The target is a RidA family protein.

Target sequence: MERVVTSPDPYAAILLSQGIKVGNLAFISGQAGYDDDGEIVKGGFSAQSEQAFSNLSRALEAAGSSLKDVVKVSIFMTDMSNFDALVALRRKYFTEPYPADTLLEVKGLYSEEAVIEIEAIGLITPK

Starting minibinder: GKSVFDVKFDEFVKDENGNPANEDLIIMIASLKSFAKQGKSLEEIKEEFEEIMKNRPDLLSEEEEKVVEEFLDKYGDEIEEEAEEYRRQ

Predicted starting complex, target first:
Amino acid sequence: MERVVTSPDPYAAILLSQGIKVGNLAFISGQAGYDDDGEIVKGGFSAQSEQAFSNLSRALEAAGSSLKDVVKVSIFMTDMSNFDALVALRRKYFTEPYPADTLLEVKGLYSEEAVIEIEAIGLITPK
Amino acid sequence: GKSVFDVKFDEFVKDENGNPANEDLIIMIASLKSFAKQGKSLEEIKEEFEEIMKNRPDLLSEEEEKVVEEFLDKYGDEIEEEAEEYRRQ
Repeated sequence: MERVVTSPDPYAAILLSQGIKVGNLAFISGQAGYDDDGEIVKGGFSAQSEQAFSNLSRALEAAGSSLKDVVKVSIFMTDMSNFDALVALRRKYFTEPYPADTLLEVKGLYSEEAVIEIEAIGLITPK
Repeated sequence: GKSVFDVKFDEFVKDENGNPANEDLIIMIASLKSFAKQGKSLEEIKEEFEEIMKNRPDLLSEEEEKVVEEFLDKYGDEIEEEAEEYRRQ
């Protein structure tokens, strides 16, 4: 198995990988909406969710996968009233067949500012 | 209860089948609704929106940005009332 490496990588200092590759699968750690300095972006759910998908895409690409190759996604939000925006995000970033999906409302994430976190398993396709 | 952001904004953007047609606007409105739920005033919500667009101008086109600005102006009284209701909770 092989470690997925990205820049930035705020997870290395807290002893976890951005992702792990095993065979043709990439297991990507949950991505919150952190910027290049590892700080949660301002701008509420919209800015954080867009940054979280950008961070997820970066980790998937580093593994040789992509958002289009995601087979399983788990989405953690702090406020389920954002469900319609989440469905819009699924339509924006995924295509048919849509990934297998788990959506949860949680009391909090690793940072008090974080309102969304997304983990994924992606297929690694040969180039 | 129903939020102004859910009821009035969805009426702004629909395709020919009556479905919401603009994912970027739907996603942005979620941030603005969240600010109201935090008890931010209409003025503070406008400031937060301006800051979002300053830092992430890629999130909306200029036309879409104007749609949000027009929405906040048109329904400003309802938005402020909703924010006051959240502050009382």

All structures and binding outcomes here are computed predictions, not measurements.

True or false: replacing F35->H and I52->N in the binder weakens binding. False; predicted binding barely shifts. In the parent sequence, F35 on helix 2 lies against target G43 and G44, and I52 on helix 3 meets G43. The mutant cannot be placed reliably, so the tie is unexplained, and neither replacement is kept.

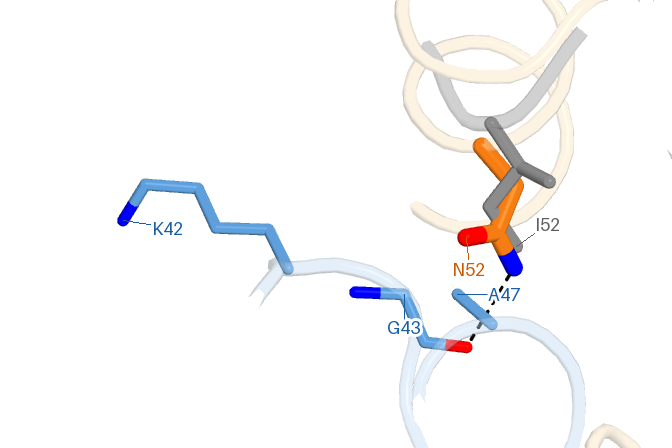
I52->N near target K42, G43 and A47, with the old side chain gray, the new one orange and target residues blue. These views use one predicted model apiece and draw its polar contacts as dashes; the description keeps to bonds found in a majority of the models.

Does binding survive S31->Q with L59->R intact? No, it is predicted to weaken. Binder S31, on helix 2, hydrogen-bonds to the backbone of target G43, F45 and S46, while the loop residue L59 rests on target E50. The mutant's pose is uncertain, and this pairing cannot separate the two replacements.

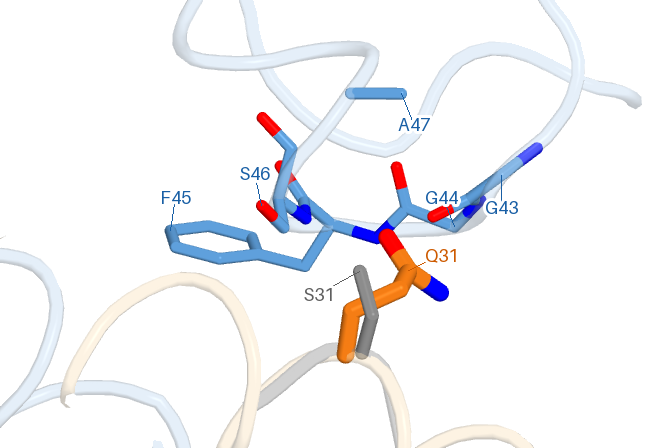
S31->Q laid onto the parent's pose, beside target G43, F45 and S46.

Can S31->Q alone out-bind the parent sequence? No, it falls short in the prediction. Serine's short side chain brings a hydroxyl right up to the target's backbone. Glutamine is probably too long for that space, though there is no dependable pose to confirm it.

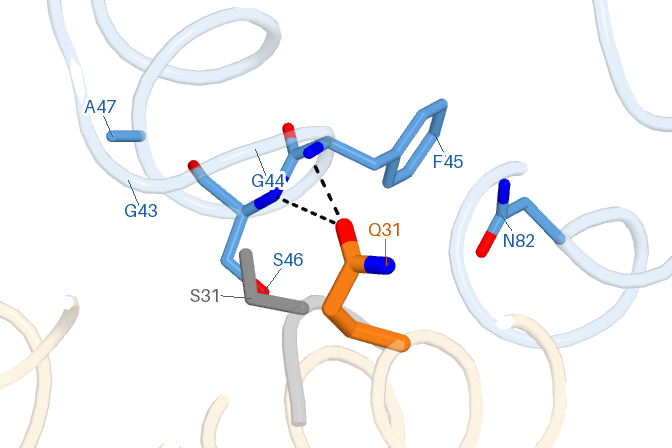
S31->Q near target G43, F45, S46 and N82.

Is binding preserved in the I27->E mutant? No, modelled binding is reduced. Binder I27, on helix 2, nestles against target S46, A88 and L89. Where glutamate would sit is unclear, but burying a charge on this largely nonpolar patch is likely to be costly.

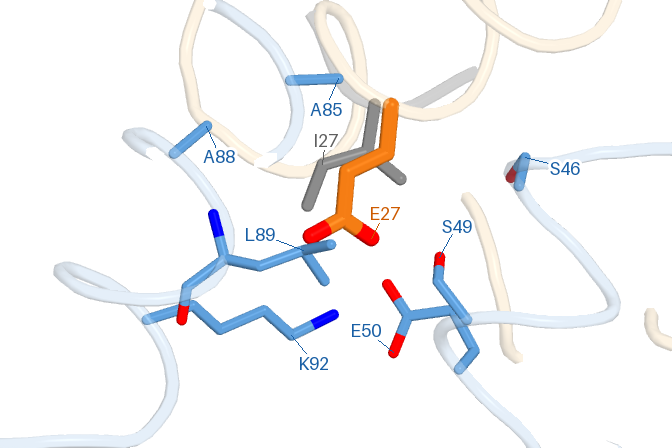
I27->E laid onto the parent's pose, facing target S46, A88 and L89.

True or false: D24->K makes a weaker binder. True, predicted binding drops. Binder D24, on helix 2, forms a salt bridge with target K92 but also sits near the like-charged E50. The mutant has no reliable pose; lysine might suit E50, yet it presumably turns attraction to K92 into repulsion.

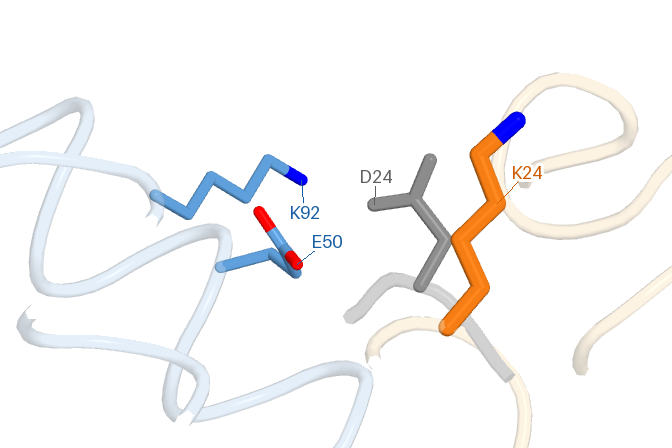
D24->K with target E50 and K92.

Does binding survive D24->N intact? Yes, it is predicted to be about the same, and the parent sequence stays. The salt bridge to target K92 becomes a hydrogen bond, and the like-charge pairing with E50 disappears. The loss and the relief may roughly cancel.

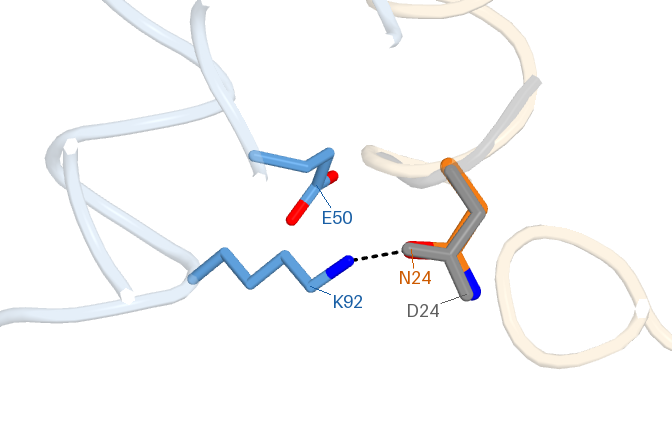
D24->N with target E50 and K92.

Can a mutant carrying E23->D and F35->L out-bind the parent sequence? Yes, by prediction it can, and both helix 2 replacements carry forward. Binder D23 still touches target A88 and R91 and adds a salt bridge to R91, while L35 gives up phenylalanine's contact with target G43 and G44. Binder P20 also reaches target R91, and binder M28 reaches target S46. This mutant alone cannot assign the credit.

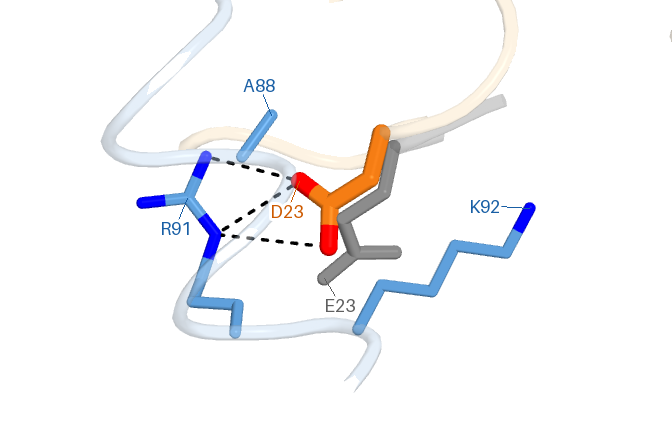
E23->D beside target A88, R91 and K92.

Is binding preserved in the I52->A mutant? It is preserved and improved in the prediction, so A52 joins the parent sequence. Alanine still touches target G43. Binder A30 shifts from target F45 and N82 to D84 and A85, and binder S34 gains a hydrogen bond to target S81 as S31 loses its bond to target G43. The smaller side chain may let the binder settle differently.

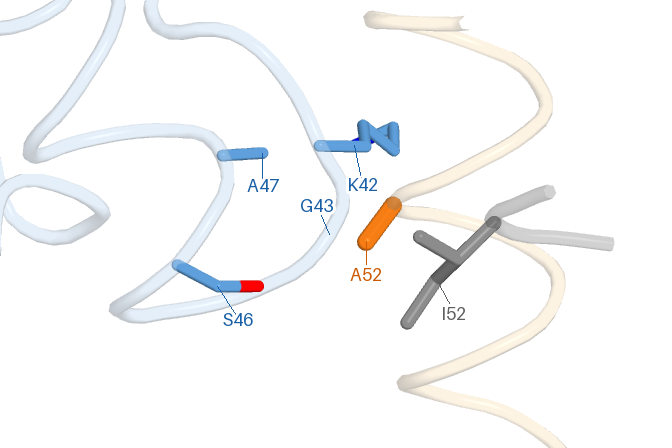
I52->A near target K42, G43, S46 and A47.

True or false: N22->P weakens binding. True, and the predicted loss is large. Neither residue at this binder loop position holds a steady contact with the target. Yet binder P20, S34 and Q38 lose their packing against target R91, S81 and D79, respectively, suggesting that proline's rigid backbone disturbs how helix 2 is presented.

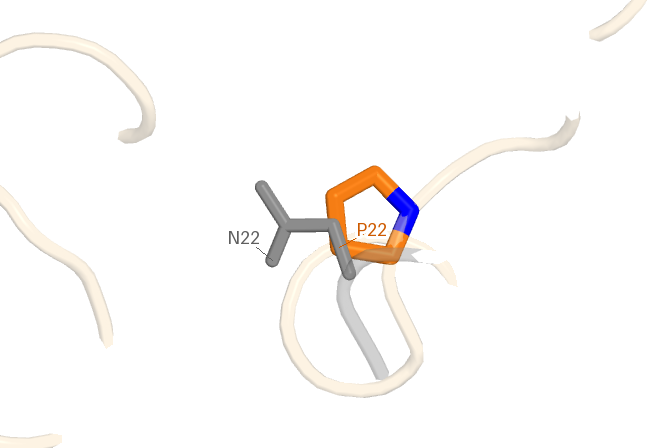
N22->P, with no target residue close enough to draw.

Does binding survive E51->M with R56->G intact? No, computed binding weakens sharply. On helix 3, M51 touches target K42 and G43 just as E51 does. In the binder's loop, glycine forfeits arginine's packing against target A47 and E50 and its hydrogen bonds to Q51 and the E50 backbone. That loss is a plausible cause, though neither replacement is isolated here.

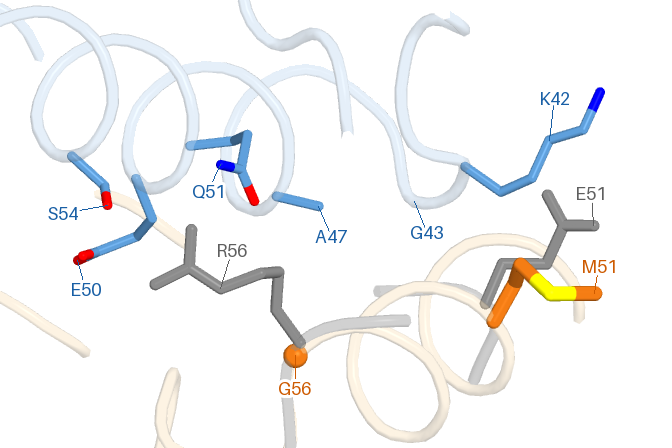
R56->G and E51->M with target K42, G43, A47, E50 and Q51.

Can the reversal D23->E out-bind the parent sequence? No, its predicted binding falls short, which supports a role for aspartate in the earlier paired gain. Both acids form a salt bridge with target R91 here, so the bridge alone is no explanation. Glutamate touches target A88 instead of K92, and the shorter side chain may simply fit better.

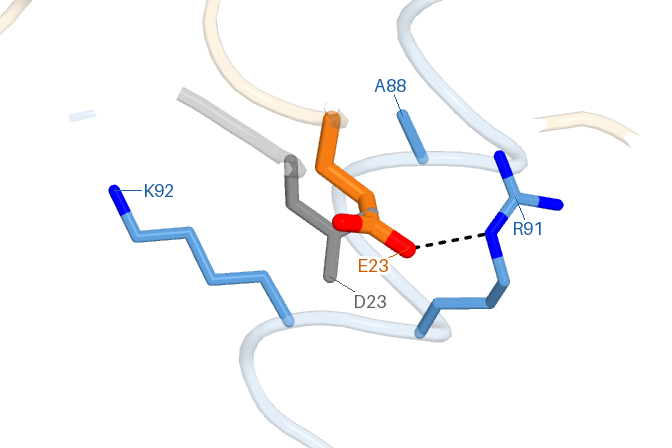
D23->E beside target A88, R91 and K92.

Is binding preserved in the R56->E mutant? No, it is predicted to be greatly reduced. Binder R56 engages target A47, E50 and Q51, placing a positive charge near an acid. Glutamate would probably repel E50 and lose those hydrogen bonds, although the mutant's placement is unresolved.

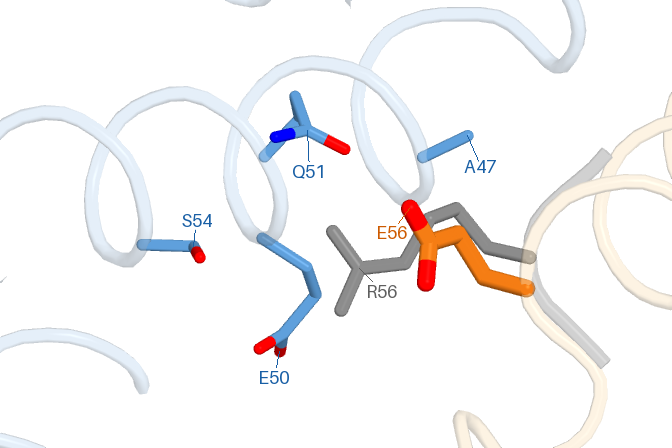
R56->E near target A47, E50, Q51 and S54.

True or false: K37->Y makes a weaker binder. False, it makes a stronger one in the prediction, and Y37 is carried forward. On helix 2, lysine touches target S81, whereas tyrosine finds no lasting partner. Hydrogen bonds from binder Q38 to target D79 and from binder R56 to the target's E50 backbone also vanish. The contacts do not explain this gain.

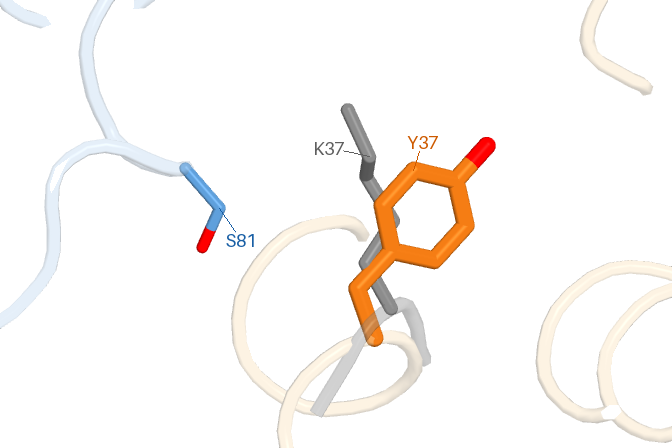
K37->Y near target S81.

Does binding survive D23->P intact? No, modelled binding falls steeply. Aspartate lies against target A88 and pairs with R91, while proline only grazes K92. Removing the charge and constraining the start of helix 2 could both contribute.

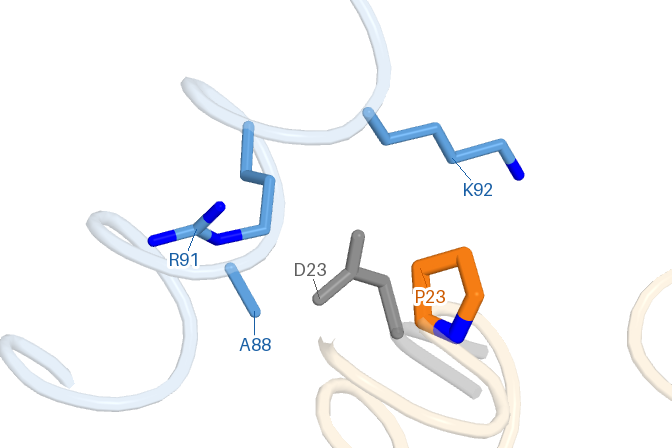
D23->P beside target A88, R91 and K92.

Can the I27->K mutant out-bind the parent sequence? No, it is predicted to fall far short. No trustworthy pose emerges for lysine in isoleucine's place against target S46, A88 and L89. Since both charges do poorly here, the patch appears to need a hydrophobic partner.

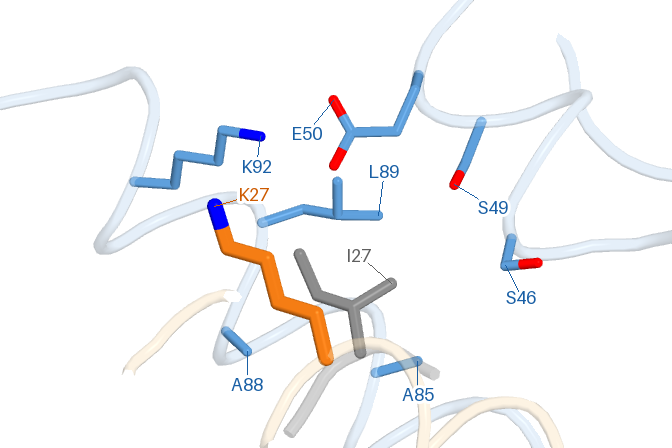
I27->K laid onto the parent's pose, facing target S46, A88 and L89.

Is binding preserved in the N55->Q mutant? No, predicted binding is much reduced. On helix 3, asparagine only brushes target K42, and the longer glutamine makes fuller contact. Meanwhile binder P20 and S34 lose their packing against target R91 and N82, respectively. Extra bulk may tilt the binder, but the contacts hardly account for so large a drop.

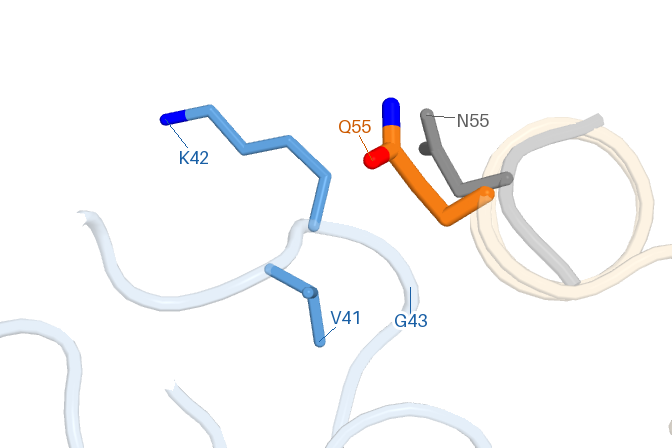
N55->Q near target V41, K42 and G43.

True or false: N22->P weakens binding now that the parent sequence carries Y37. True, predicted binding declines again. Position 22 still has no steady target partner, but binder P20 leaves target R91 and binder D23 leaves target A88. This again suggests an indirect effect through the loop's shape.

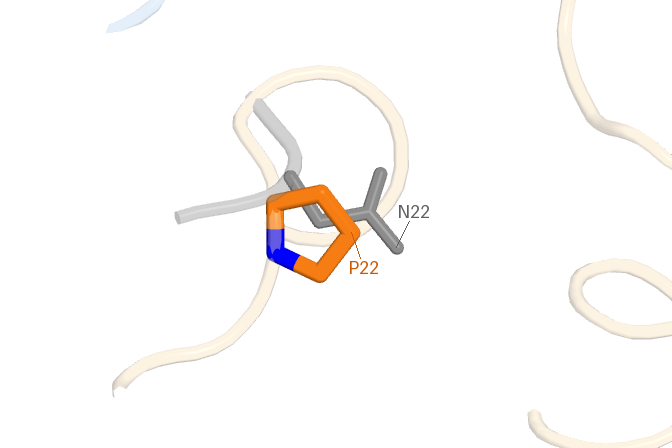
N22->P, with no target residue within drawing range.

Does binding survive E48->Q intact? Yes, it is essentially unchanged in the prediction, and the parent sequence keeps E48. Both side chains reach from helix 3 to lie against target G43 and G44, so shape seems to matter more than charge here.

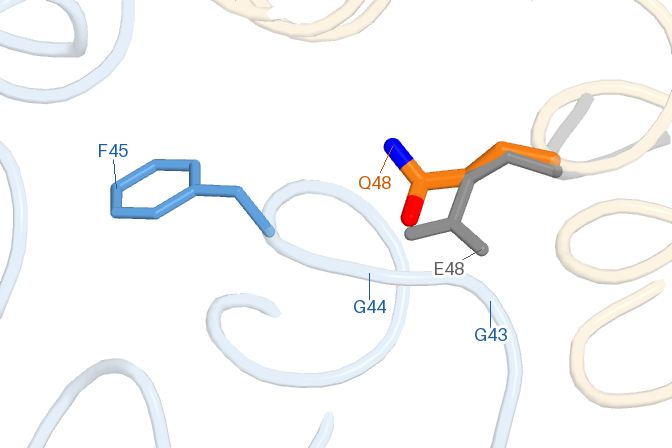
E48->Q near target G43, G44 and F45.

The best design overall carries E23->D, F35->L, K37->Y and I52->A. It is predicted to bind far better than the start, through a confidently modelled interface.

Final sequence: GKSVFDVKFDEFVKDENGNPANDDLIIMIASLKSLAYQGKSLEEIKEEFEEAMKNRPDLLSEEEEKVVEEFLDKYGDEIEEEAEEYRRQ

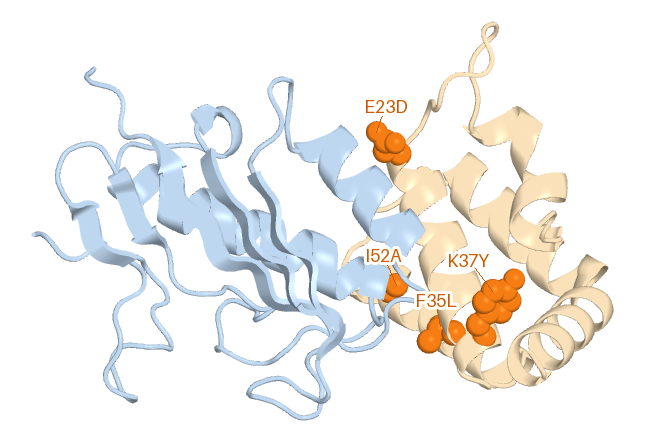
The final complex, with the target pale blue, the binder pale orange and side chains that differ from the start as orange spheres.

So what does this target want from a binder? The predictions favor a helix that sets hydrophobic I27 against target A88 and L89, with I26 and A30 alongside and a small S31 against target F45 and S46. Around that center, they favor aspartate at binder position 23 for target R91, aspartate or asparagine at 24 for target K92, and arginine at 56 beside target E50.

Facing target K42 to G44, they prefer alanine to isoleucine at binder position 52 and asparagine to glutamine at 55, while 48 accepts an acid or its amide. Tyrosine is favored over lysine at 37, for reasons the contacts leave open. They argue against a charge at 27, a reversed charge at 24 or 56, glutamine at 31, and proline at 22 or 23.